A phenylalanine near the tail of the target, a bacterial BrnT family toxin, is the most distinctive residue of this site. Side chains from the starting nanobody's framework and all three of its binding loops (CDR1, CDR2 and CDR3) gather around that one ring, while others reach onto nearby strands and loops.

Target sequence: MKIEFDSNKSEKNSQERGLPFDNVKAFDWQTAVIIPDVRFDYPEPRLTATGFIDERLYVICFTLIAQGISVISFRKANKREVKKYEQQKSFSR

Starting nanobody: QLQLVESGGGLVQAGGSMRLSCAASRNITLDLVGWHRQAPGKQRELVAKIQYLFPLYADSVKGRFTISRDNTKNTVYLQMNSLKVEDTAVYYCAAWDHRPDKTYWGQGTQVTVSS

A model of the two together, with the target as the first chain:
């Protein structure tokens, strides 16, 4: 899967959160919870994925591109997002 | 409200192939959708799911089954190859809607694999 991003946004995220966007390549997409981001009327559909890197949950905001994604933001999941992730797990059981 | 209708089940010999279809009453491009099955005397189990570009399969069906969808027809497919007697079950289409955080189920379609 192709992963694209703005290098300036990645560098800022690395400095502020310790999370360069390259770390998204370790994200477990197969078990992630993906929800449309409907907070604004975006020109392109935006999506949020909550999922694991190692043993911790993260949230990725992204758009789709040919054969992959374009990363908009990347951060650790908050308590509400962890709870939402756990609620969706019943579908997979 | 989401309605799901399965079709394509039936009797097939071991080693054969079958494709299940699930027609949805609305666009499900952004939904988590998938297939579960329940064999007699067993609990219902996930077979395959797909969310956007990301399919996931139960270990027992990896390499034999393929989930796909046609968003222009609001339809999800399960292509089942190299069928085994152990695959005999009622197969259910399911979709999870995060608002209102509810799973919707189809009526089920019987798949019977004979030796």

All structures and binding effects described here are computer predictions, and none has been measured at the bench. Residues are numbered sequentially along each chain, without an antibody numbering scheme. Each step makes one swap in the binder and is compared with the parent, the best design so far. A swap is carried forward only when computed binding goes up.

What does F54Y do in CDR2, where the phenylalanine rests against target M1, W29 and I34? Computed binding goes down. The variant has no reliable placement on the target, so its contacts cannot be read. Tyrosine adds only a hydroxyl, which may be costly to bury among these nonpolar side chains.

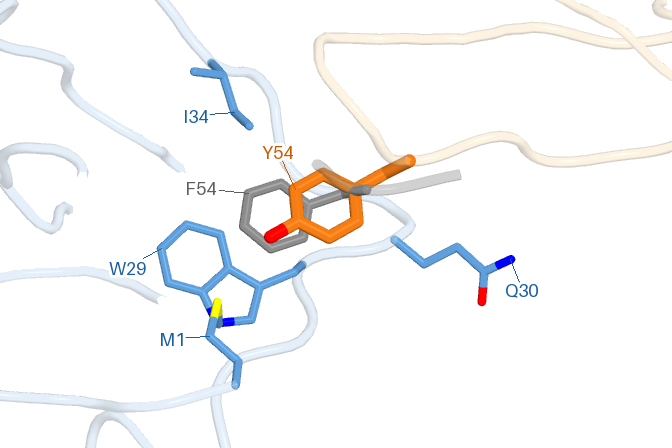
F54Y is shown with the old side chain in gray, the new one in orange, and target M1, W29, Q30 and I34 in blue. Each close-up shows one of several predicted models, with close polar atoms joined by dashes; the text follows the consensus of the predictions, so the two can differ.

How does the design respond to L56R, which replaces a CDR2 leucine lying against target Q30? The swap lowers computed binding. Again the arrangement of the complex is uncertain, but a long, charged arginine is plausibly a poor substitute for a compact nonpolar contact.

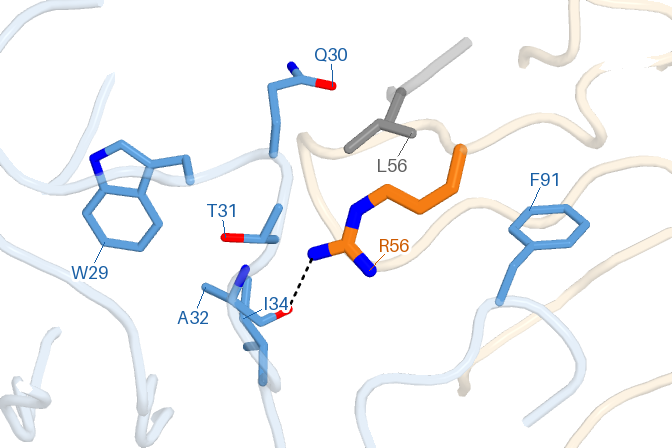
L56R is shown with target W29, Q30, T31, A32, I34 and F91.

Binder G34, in CDR1, only grazes target F91, so what comes of G34E? Computed binding drops, and no dependable picture of the complex emerges. The glycine may leave room for the target's ring, whereas glutamate would bring both bulk and charge beside it.

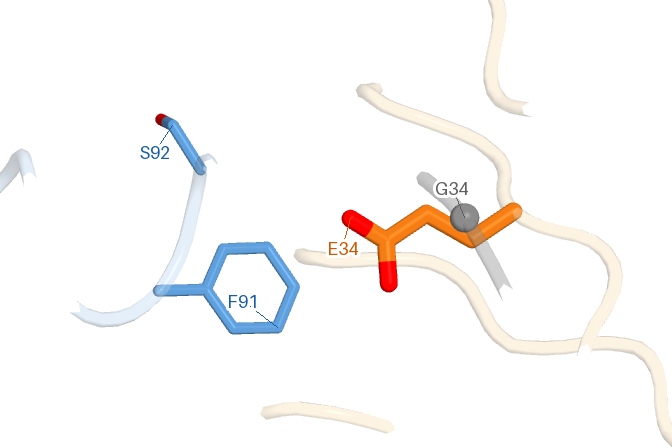
G34E appears beside target F91 and S92.

What happens with L30S, at a CDR1 leucine that touches target P36? Computed binding goes up sharply, and this variant becomes the parent. Serine still touches P36. In CDR2, binder Q51 gains a hydrogen bond to the backbone of target A32, and binder Y52 trades contact with target L64 for I34. The smaller, more polar side chain may let the neighboring loop settle more favorably against the target's strand.

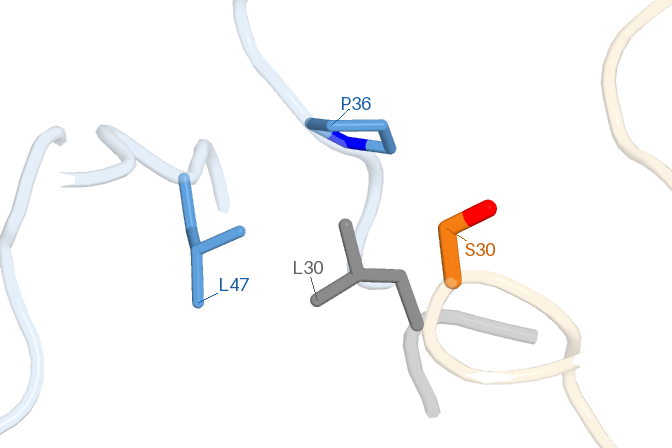
L30S is drawn with target P36 and L47.

How does G34L fare, putting leucine at the binder glycine that skims target F91? Computed binding falls steeply, with no trustworthy placement of the binder. Since a charged and a nonpolar side chain both do worse than glycine, the likely problem is lack of room, or a backbone shape that glycine adopts more easily.

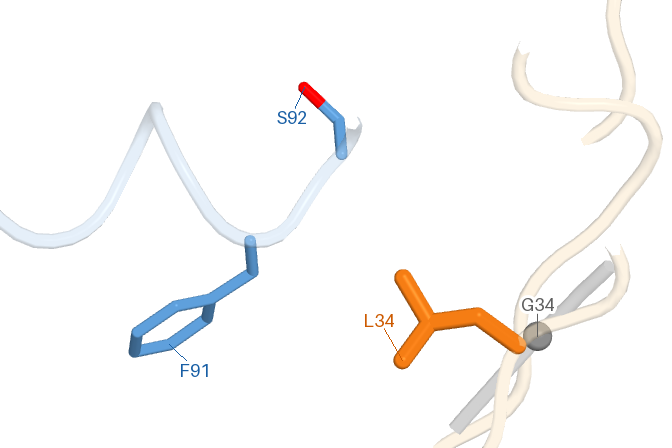
G34L is pictured next to target F91 and S92.

What is the effect of P100A, at a CDR3 proline with no lasting target contact? Computed binding rises, and the swap joins L30S in the parent. Alanine makes no steady contact either, but binder W96 now reaches target Q87. Proline restricts the backbone, so removing it may let the loop present its other residues better.

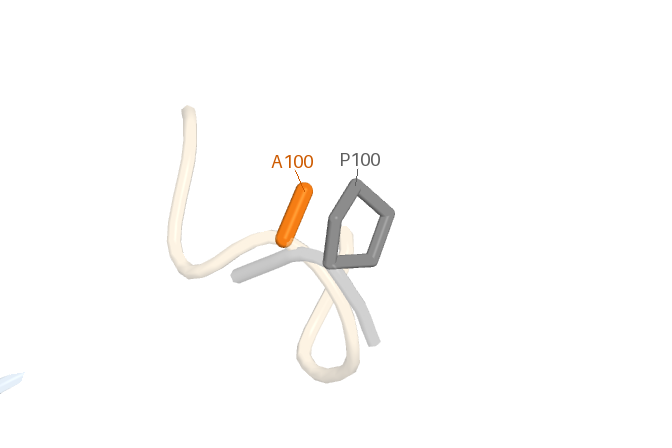
P100A is shown with no target residue near enough to draw.

Binder T103 in CDR3 sits against target F91; what does T103V change? Computed binding stays about level, so the parent keeps threonine. Valine has a similar branched shape and touches the same ring, suggesting that the threonine hydroxyl contributes little in this parent.

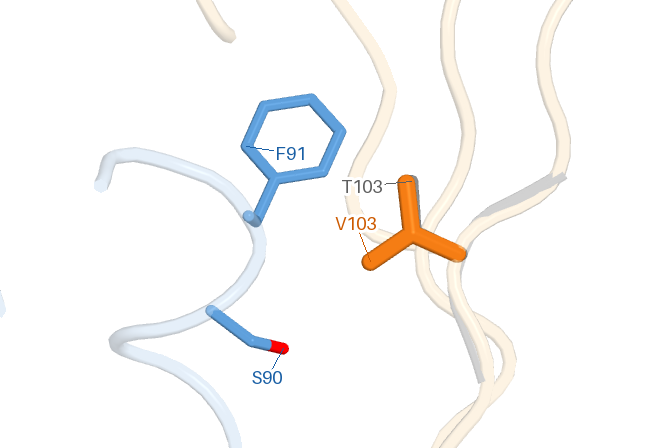
T103V appears with target S90 and F91.

What follows from W96Y, given that this CDR3 tryptophan spans target V33, K84, Q87, Q88 and F91? There is a large drop in computed binding. Of those partners, tyrosine keeps only Q88 and F91. Binder D101 also stops packing against target Q87, although binder L53 picks up target G68. A single ring probably cannot cover the surface that tryptophan's fused rings do.

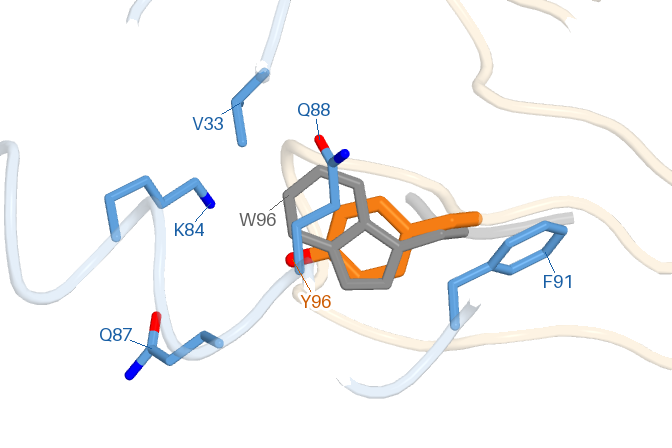
W96Y is shown among target V33, K84, Q87, Q88 and F91.

How does D101E play out in CDR3, where the aspartate touches and hydrogen bonds to target Q87? Computed binding hardly moves, and aspartate stays. The longer glutamate touches target K84 and Q87, forming a salt bridge with the first and a backbone hydrogen bond with the second. Binder W96 also gains a hydrogen bond to that glutamine. The cost of taking polar groups out of water and fixing a flexible side chain may cancel these gains.

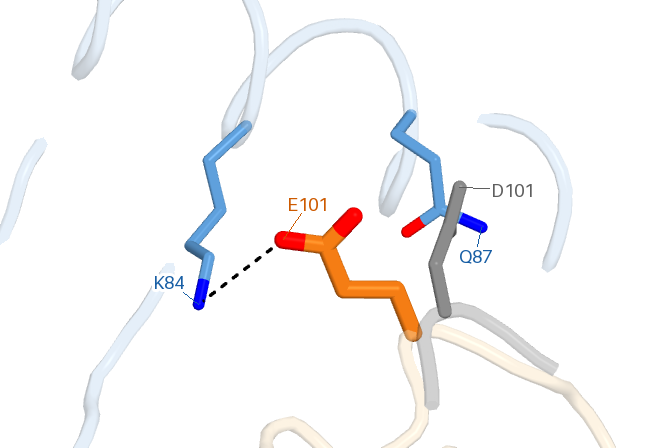
D101E is drawn beside target K84 and Q87.

What about Y52F, at a CDR2 tyrosine lying on target I34 and L47? Computed binding goes down a long way. Phenylalanine keeps both contacts, while binder W96 loses target Q87. The local contacts do not explain so large an effect. The missing hydroxyl may help orient the loop or suit a partly water-exposed position.

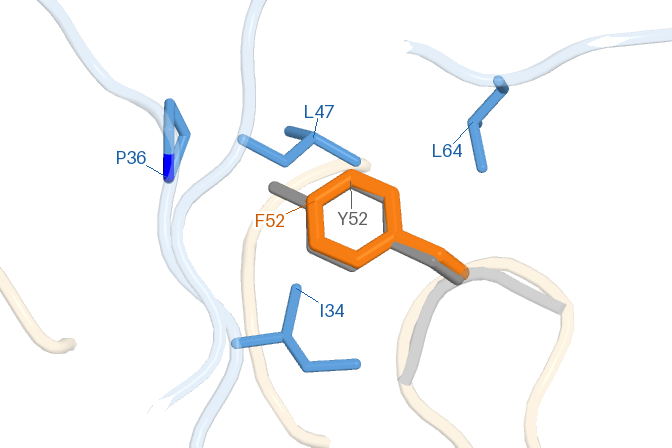
Y52F is pictured with target I34, P36, L47 and L64.

Where does W96T lead, replacing the binder tryptophan that meets target V33, K84, Q87, Q88 and F91? Computed binding plunges. Threonine retains only F91. Binder L32 and D101 stop packing against target Q88 and Q87, respectively, and binder H98 loses a backbone hydrogen bond with target K84. Together with W96Y, this suggests that the broad tryptophan both supplies contact surface and holds its neighbors in place.

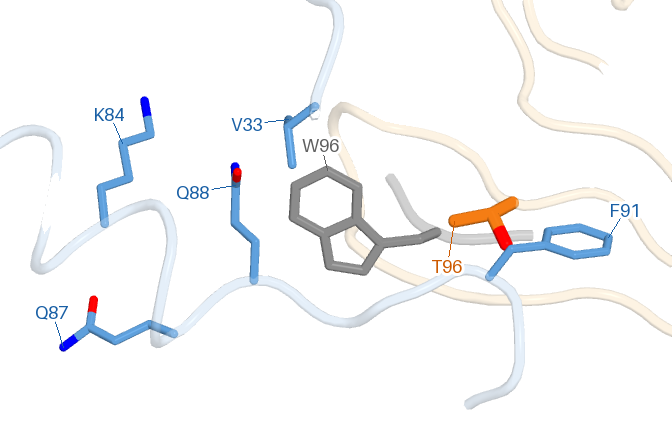
W96T appears among target V33, K84, Q87, Q88 and F91.

What does L56Q bring to the binder leucine beside target Q30? It takes computed binding down. Glutamine still touches Q30, so the contacts alone offer no explanation. With arginine also unfavorable, the position seems to prefer a nonpolar side chain, even though its partner is polar.

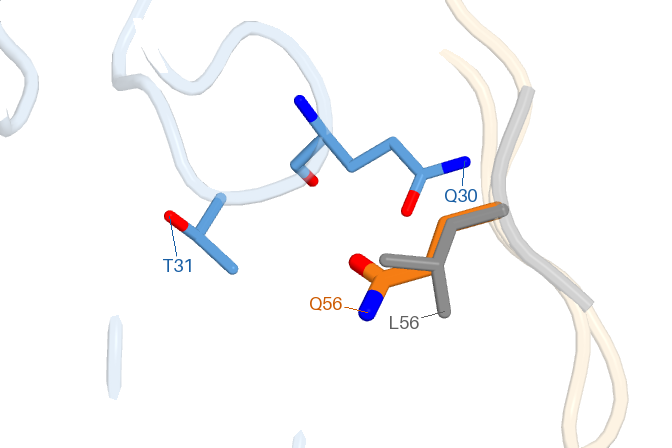
L56Q is shown near target Q30 and T31.

Binder H98 in CDR3 lies against target I35 and P36 and shares a backbone hydrogen bond with target K84; how does H98M compare? Computed binding is much lower. Methionine preserves all those interactions, though binder L32 loses target Q88. A flexible chain may touch the same residues without fitting them as well as a flat, rigid ring.

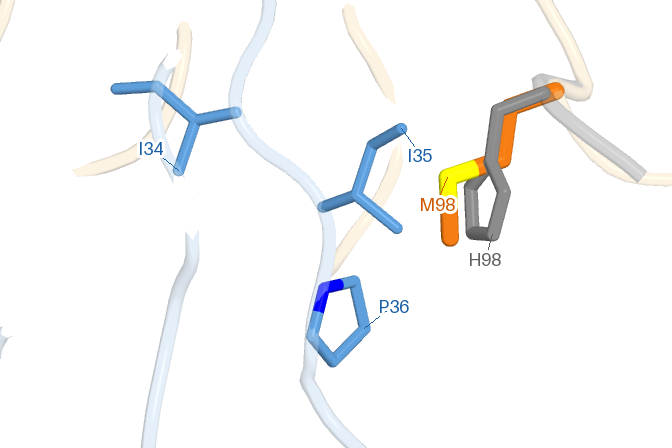
H98M is drawn with target I34, I35 and P36.

What results from P55I, at a CDR2 proline that only brushes target Q30? Computed binding climbs substantially, and the parent now carries P55I along with L30S and P100A. Isoleucine itself has no steady target contact, but the interface shifts. Binder K49 gains hydrogen bonds to the backbones of target Q30 and S92, and binder L32 moves from target Q88 to S92. Meanwhile binder H36 loses its hydrogen bond to the backbone of target F91, and binder L46 leaves target S92. The benefit is probably indirect, through a change in the shape or freedom of CDR2.

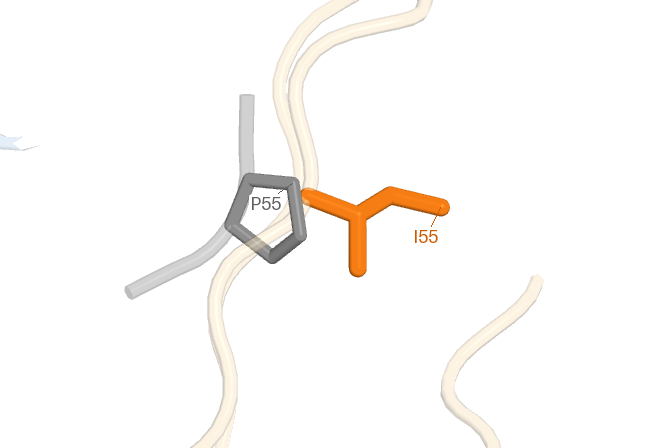
P55I appears without target residues, as none is close enough to draw.

How does H98L affect the binder histidine that rests on target I35 and P36? Computed binding drops heavily. Leucine makes only glancing contact with target I34, I35 and P36. Binder L32 loses target S92, binder K49 loses its bond to that serine's backbone, and binder W96 loses target S90. As with methionine, being nonpolar seems insufficient here.

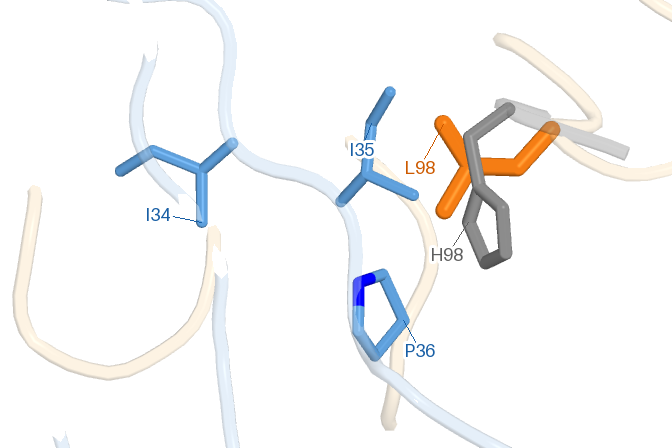
H98L is pictured beside target I34, I35 and P36.

And what of H98F, at the same binder histidine on target I35 and P36? Computed binding is essentially unchanged, so histidine remains. Phenylalanine keeps both contacts, binder W96 gains target Q88, and binder T103 hydrogen bonds to the backbone of target K89. Set against methionine and leucine, this points to a flat aromatic ring as the feature that matters.

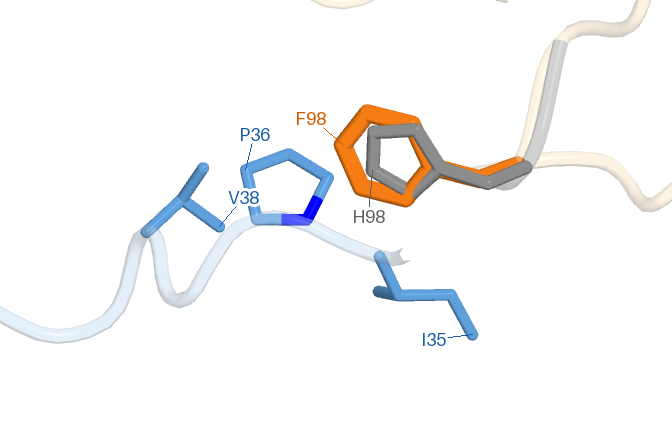
H98F is shown with target I35, P36 and V38.

What happens when A94Q replaces a CDR3 alanine that touches target F91? Computed binding holds about steady, and the swap is not kept. Glutamine touches F91, while binder H36 and T103 lose contact with that ring. Binder T103 gains a hydrogen bond to the backbone of target K89, and binder W96 reaches target Q88. The larger side chain appears to be accommodated through a roughly even exchange of contacts.

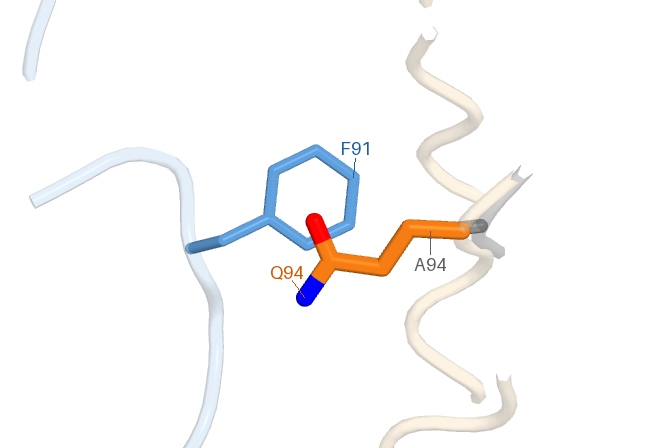
A94Q is drawn next to target F91.

In this parent, binder Y52 touches target I34, L47 and L64; what does Y52L do? Computed binding declines. Leucine holds L47 and L64 but loses I34, and binder S30 parts from target P36. Shorter reach may contribute, but since phenylalanine also did worse in an earlier parent, the position probably benefits from tyrosine's hydroxyl too.

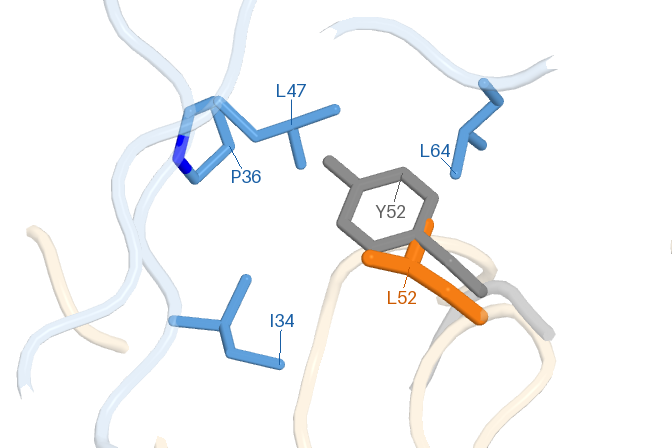
Y52L appears with target I34, P36, L47 and L64.

How does F54Y fare in the current parent, where the binder's phenylalanine meets target M1, W29, I34 and F62? Computed binding goes down sharply. Tyrosine keeps W29 and I34 but loses M1 and F62. Binder Y52 shifts from target L64 to P36, and the contacts around target F91 and S92 partly revert to their pattern before P55I. The same swap has now lowered computed binding in two parents, supporting the inference that this nonpolar patch accepts a hydroxyl poorly.

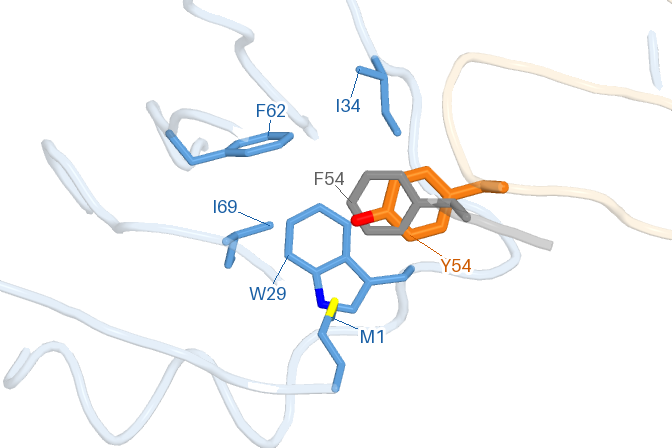
F54Y is shown among target M1, W29, I34, F62 and I69.

The best design of the series carries L30S, P55I and P100A. Its computed binding is far above that of the start, and its interface is predicted with confidence.

Final nanobody: QLQLVESGGGLVQAGGSMRLSCAASRNITSDLVGWHRQAPGKQRELVAKIQYLFILYADSVKGRFTISRDNTKNTVYLQMNSLKVEDTAVYYCAAWDHRADKTYWGQGTQVTVSS

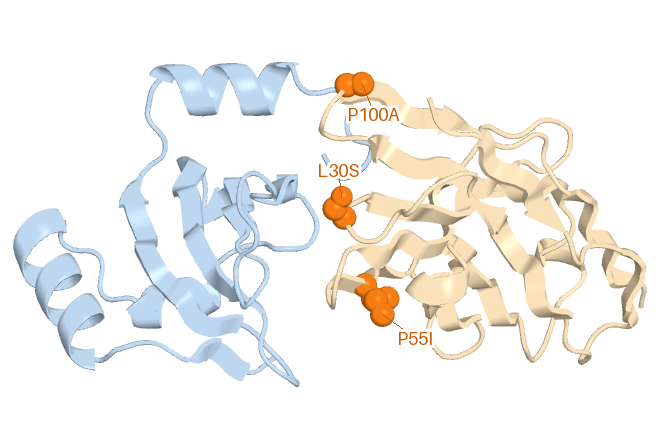
The whole final complex is shown with the target in pale blue, the binder in pale orange, and the side chains changed by L30S, P55I and P100A as orange spheres.

For this target, the predictions favor a binder that surrounds target F91 and lays aromatic side chains along the strand from target V33 to P36. Binder L32, H36, L46, A94, W96 and T103 enclose that phenylalanine, with W96 also bridging to the strand. They favor tryptophan at binder position 96, tyrosine at 52 against target I34, L47 and L64, and phenylalanine at 54 against target M1, W29, I34 and F62. Binder position 98 does best with a flat ring, either histidine or phenylalanine, over target I35 and P36. Binder K49 and Q51 add hydrogen bonds to the target's backbone, though no swap tests them.

Around this core, the predictions favor a small serine at binder position 30, glycine at 34 and leucine at 56, with isoleucine at 55 and alanine at 100 in place of prolines. Binder positions 94, 101 and 103 tolerate the alternatives tried, but extra polar contacts alone do not raise computed binding. The changes to avoid in the binder are bulk at 34, an added hydroxyl at 54, a lost hydroxyl at 52, polar or charged side chains at 56, a smaller residue at 96 and a nonaromatic one at 98.